# Mutating a minibinder against a DsrE family protein

The target was a DsrE family protein from Bacteroidota: MKYLTLLLFLISSELLAQERQNPIISPYGGIYDIPEAAVKADPNIDYKIVIDIVTENENPEEFNWSLNNVARLLNLHVVSGADPKKINVVLAIHGGATYAIAKDSIYKKKYGVNNPNNQLIKALKDAGVLLTVCGQSLISRKISVDEVNENVEIATSMLTTVTTCQLKGYAYLKF

The starting design was a 78-residue minibinder: SLSLAEKDRLADRLLREIAEAAARGEAADPEAVRELRRLLREFDENDYTSDIATVARFMLRAVDRGDDDRIIELYGKL

The site centered on the target's P27–Y28–G29–G30 loop and its aromatic residues F63 and W65, flanked by an acidic patch (E58, E61, E62) and by E19 and R20. The binder met the center with helix 3 and the preceding loop, reached the acidic patch from helices 3 and 4, and faced target E19 and R20 with helix 1.

All structures and outcomes here were computed predictions, not laboratory measurements.

## 1. Y48->I/D51->N

Y48->I/D51->N came out far behind the starting design in the prediction. Binder Y48, in the loop, had rested against target P27. D51, in helix 3, had touched target Y28 and F63 and hydrogen-bonded to N68 and the G29 backbone. The variant could not be placed reliably on the target, and neither mutation could be blamed separately.

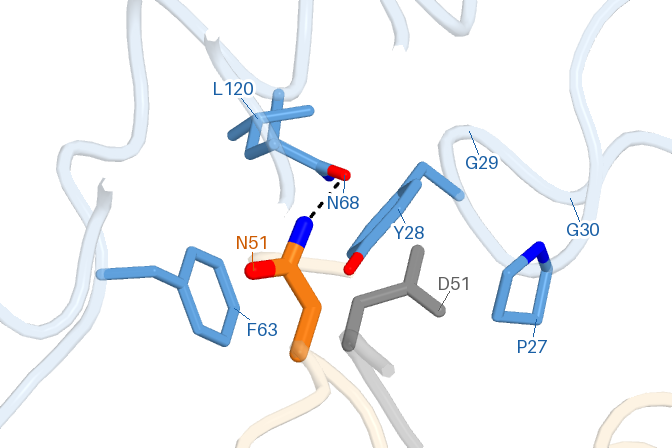
D51->N is shown near target P27–G30, F63 and N68, with the old side chain gray, the new one orange and target residues blue. Here and below, any dashes link polar atoms that lie close in one sampled model; the discussion ignores those that don't recur across predictions.

## 2. F58->G

The calculation disfavored F58->G. This helix 3 ring had lain against target E61 and E62, whereas glycine made no lasting contact. The salt bridges from binder R61 and R70 to those glutamates also disappeared, suggesting that the ring had helped position them.

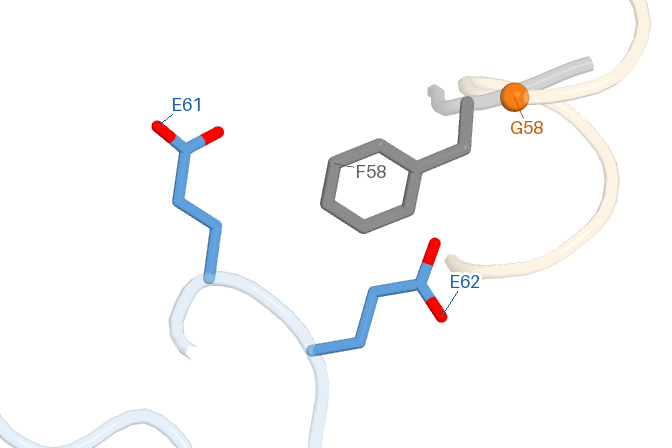
F58->G is shown beside target E61 and E62.

## 3. T49->A/L78->I

T49->A/L78->I finished about level with the starting design and was not kept. In the binder's loop, alanine lost threonine's hydrogen bond to target Y28 but still touched Q119. At the binder's C terminus, isoleucine stayed against target R20, and the backbone hydrogen bond moved from target R72 to R20. Either these changes mattered little or they offset each other.

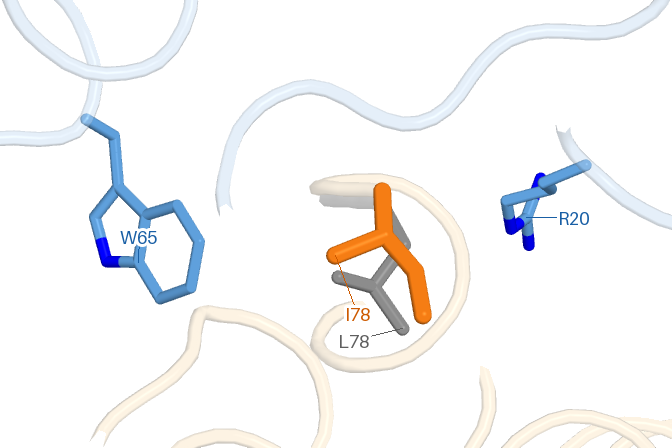
L78->I is shown with target R20 and W65.

## 4. F58->H

F58->H was computed to be unfavorable. Histidine touched and hydrogen-bonded to target E62 but gave up phenylalanine's contact with E61, and the salt bridges from binder R61 and R70 vanished again. A smaller, polar ring apparently could not support that arrangement.

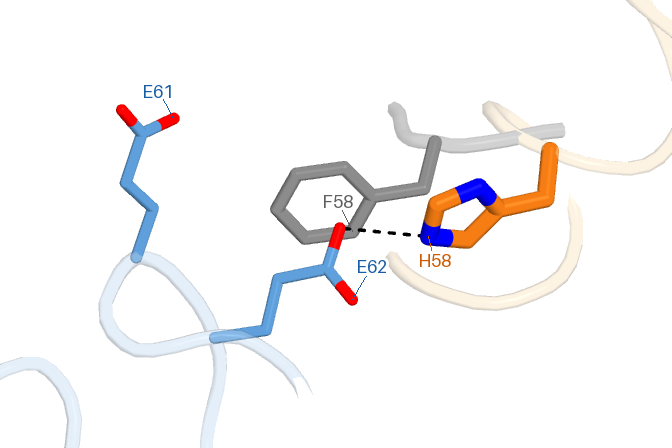
F58->H is shown next to target E61 and E62.

## 5. D51->T

D51->T was expected to hurt. Threonine retained the hydrogen bonds to target G29 and N68 and added a backbone bond to P27, but no longer lay against Y28. Losing that contact, or a carboxylate suited to accepting bonds from backbone amides, may have outweighed the additions.

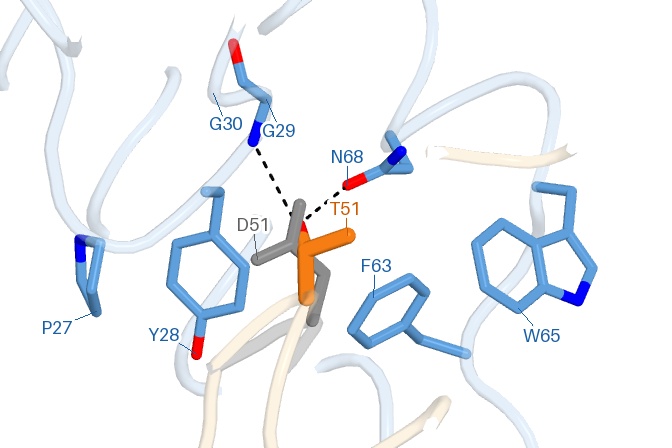
D51->T is shown among target P27–G30, F63, W65 and N68.

## 6. E73->K

The calculation favored E73->K, which became the running best. On helix 4, the binder's glutamate had sat close to target E58, and lysine turned that like-charge pair into a salt bridge. Binder Y75 also gained a hydrogen bond to target R20, but replacing repulsion with attraction was the simplest explanation.

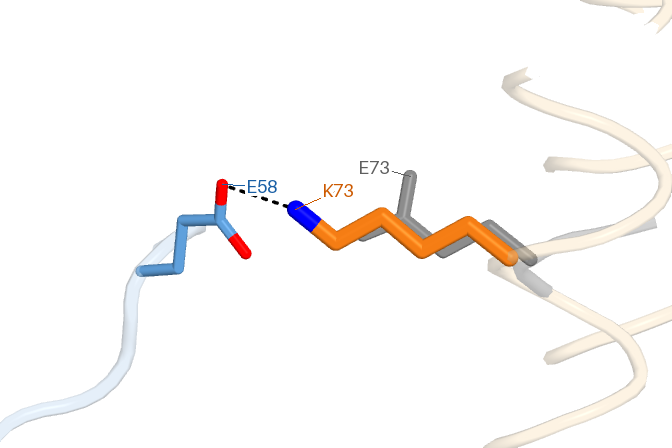
E73->K is shown opposite target E58.

## 7. D51->S

With K73 carried forward, D51->S came out behind in the prediction. Like threonine, serine hydrogen-bonded to target P27, G29 and N68 but lost the contact with Y28. Both results suggested that a small, neutral hydroxyl was an incomplete substitute for aspartate.

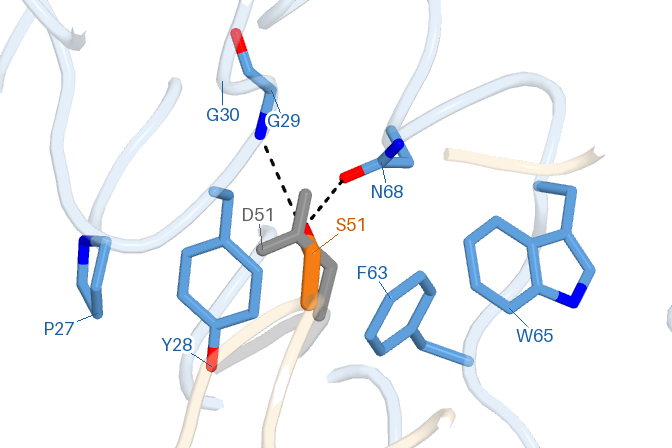
D51->S is shown with target P27–G30, F63, W65 and N68.

## 8. T54->V/K77->I

T54->V/K77->I was computed to be strongly unfavorable. In the running best, T54 on helix 3 touched target F63, while K77 on helix 4 lay along target W65 and paired with E62. No dependable pose emerged for the variant. Removing a positive charge beside the acidic patch was a plausible cause, but its effect could not be separated from the valine's.

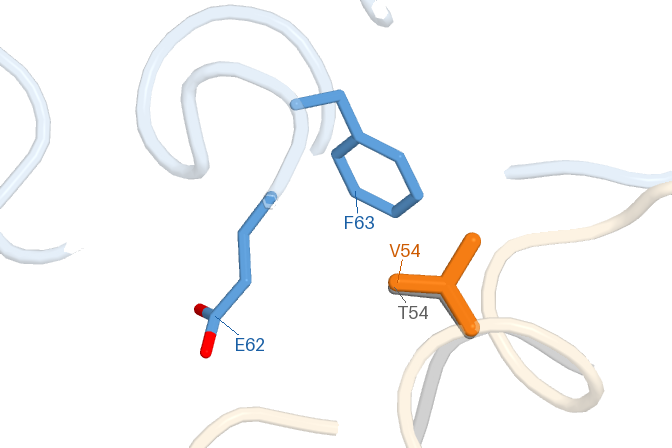
T54->V is shown near target E62 and F63, with the variant laid onto the earlier design's pose.

## 9. S50->G

S50->G came out ahead in the prediction and joined K73 in the running best. Serine, just before helix 3, had leaned on target P27, whereas glycine only grazed P27, Y28 and F63. Next door, binder D51 gained hydrogen bonds to the backbone of target P27 and G30, although it lost its bond to N68. Binder T49 also lost its bonds to target Y28 and Q119. Glycine's small size and flexibility probably let the two backbones fit together better.

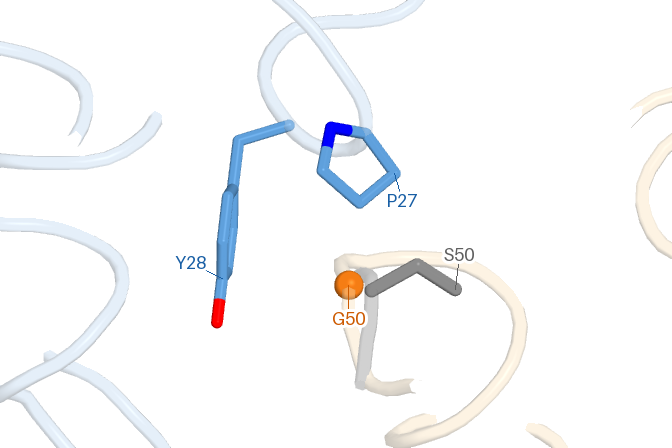
S50->G is shown beside target P27 and Y28.

## 10. T49->P/I52->V

The prediction was essentially unchanged by T49->P/I52->V, and the pair was not kept. Proline extended the binder loop's contact from target Q119 to P27 and Y28. In helix 3, valine lost isoleucine's glancing contact with target R20, and elsewhere binder L78 came away from target W65.

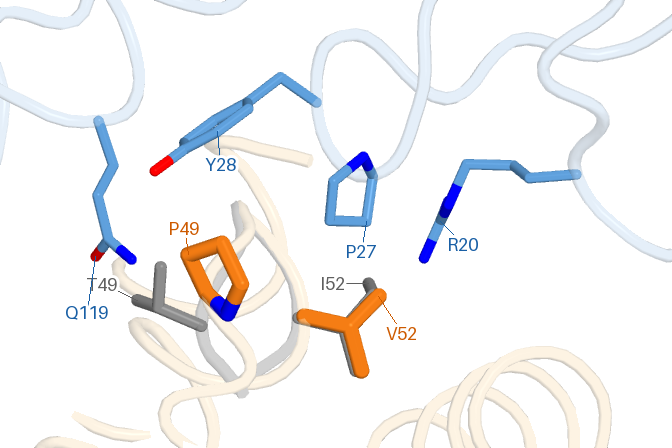
T49->P/I52->V is shown with target R20, P27, Y28 and Q119.

## 11. T49->P

Alone, T49->P was computed to be about neutral, so the running best kept threonine. Proline again added target P27 and Y28 to the existing Q119 contact, and the contacts did not explain why this brought no benefit. The result did suggest that I52->V had not been masking a gain.

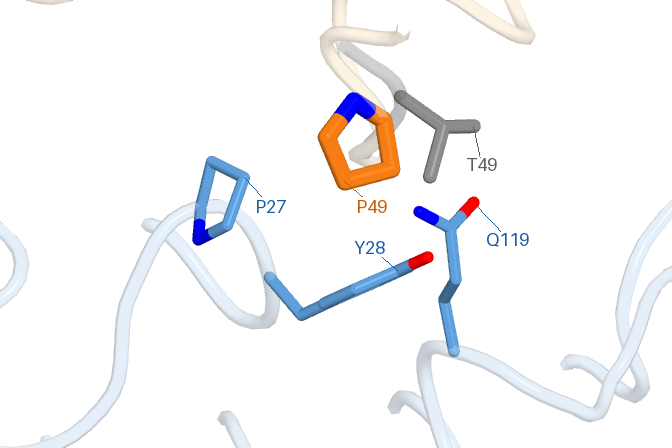
T49->P is shown against target P27, Y28 and Q119.

## 12. R70->F

R70->F was expected to hurt badly. The helix 4 arginine had formed a salt bridge with target E62, and with phenylalanine the binder had no trustworthy placement. An uncharged, hydrophobic ring was presumably a poor replacement where a carboxylate needed a partner.

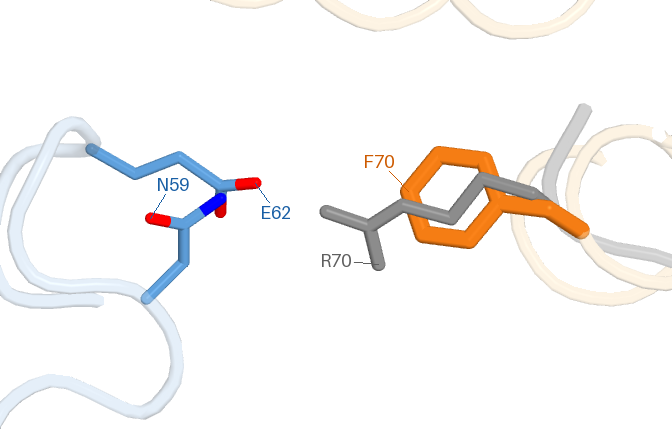
R70->F is shown near target N59 and E62, with the variant superimposed on the earlier design's pose.

## 13. G50->F

The calculation heavily disfavored G50->F. Glycine had just brushed target P27, Y28 and F63, and the variant gave no reliable complex to inspect. With glycine ahead of serine and phenylalanine far behind glycine, this loop position probably had little room for a side chain or needed glycine's backbone freedom.

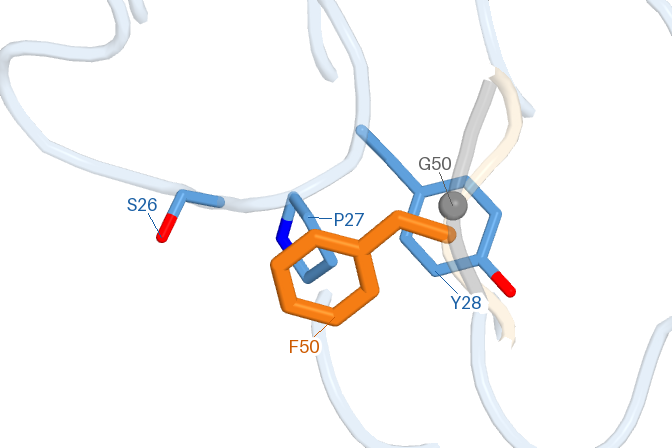
G50->F is shown near target S26, P27 and Y28, with the variant laid onto the earlier design's pose.

## 14. R13->Y/F58->W

R13->Y/F58->W fell behind the running best in the prediction. On helix 1, tyrosine traded arginine's salt bridge with target E19 for contacts with target Y3, L6 and L10, and other binder residues also met that hydrophobic N-terminal stretch. Tryptophan still lay against target E61 and E62, but binder R61 and K77 lost their bridges to target E61 and E58, respectively. The new packing apparently did not repay the lost charge pairs, though neither mutation was tested alone.

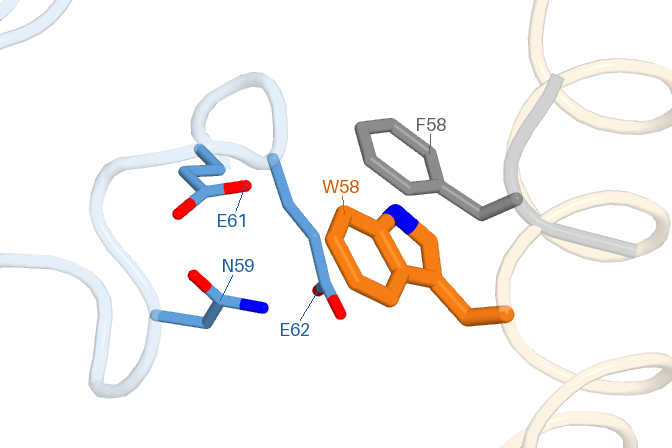
F58->W is shown with target N59, E61 and E62.

## 15. T49->P/T54->M

T49->P/T54->M was computed to be favorable and became the running best. Proline again touched target P27, Y28 and Q119, while methionine reached target E62 as well as threonine's old partner, F63. The gain came despite binder D51 leaving target F63 and binder K77 losing its salt bridges. Since proline alone had been neutral, the longer methionine probably supplied the benefit, either itself or in concert with proline.

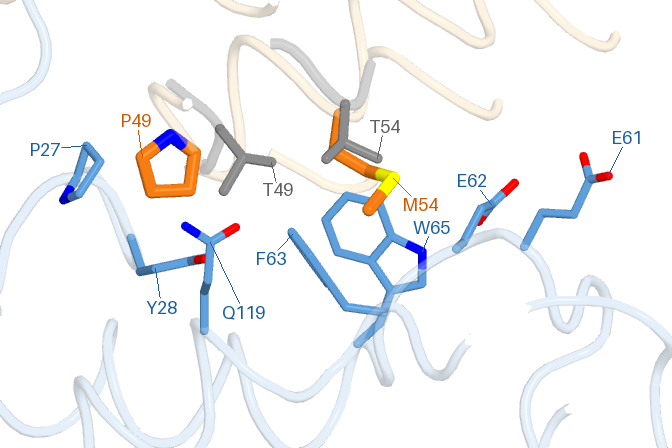
T49->P/T54->M is shown among target P27, Y28, E62, F63 and Q119.

## The final design

The overall best carried T49->P/S50->G/T54->M/E73->K and came out far ahead of the start in the prediction: SLSLAEKDRLADRLLREIAEAAARGEAADPEAVRELRRLLREFDENDYPGDIAMVARFMLRAVDRGDDDRIIKLYGKL

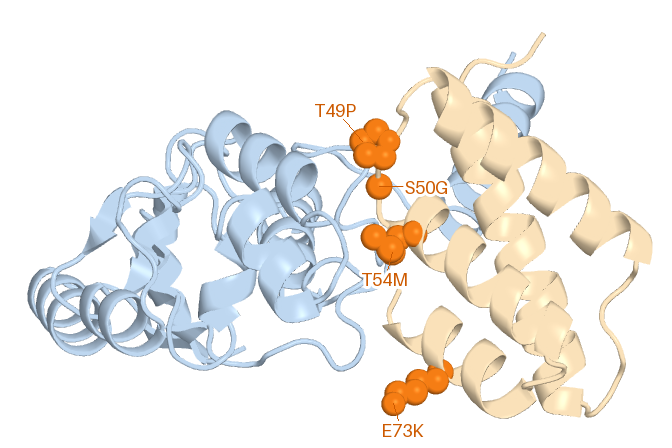
The final complex is shown with the target pale blue, the binder pale orange and side chains that differ from the start as orange spheres.

## What this target wanted from a binder

At the target's P27–G30 loop, the predictions favored a close backbone fit, with glycine at binder position 50 and aspartate at 51. A bulky ring at 50 or a small hydroxyl side chain at 51 was disfavored, while position 49 accepted either threonine or proline. Over target F63 and W65, the favored design placed nonpolar side chains, with methionine at 54 and the unchanged valine at 55.

Around the target's acidic patch, the predictions favored positive charge, notably lysine at binder position 73 and arginine at 70. They also preferred phenylalanine to glycine or histidine at 58, where it appeared to support the salt bridges of binder R61 and R70. They argued against facing this patch with another acid, or trading its basic partners for hydrophobic side chains.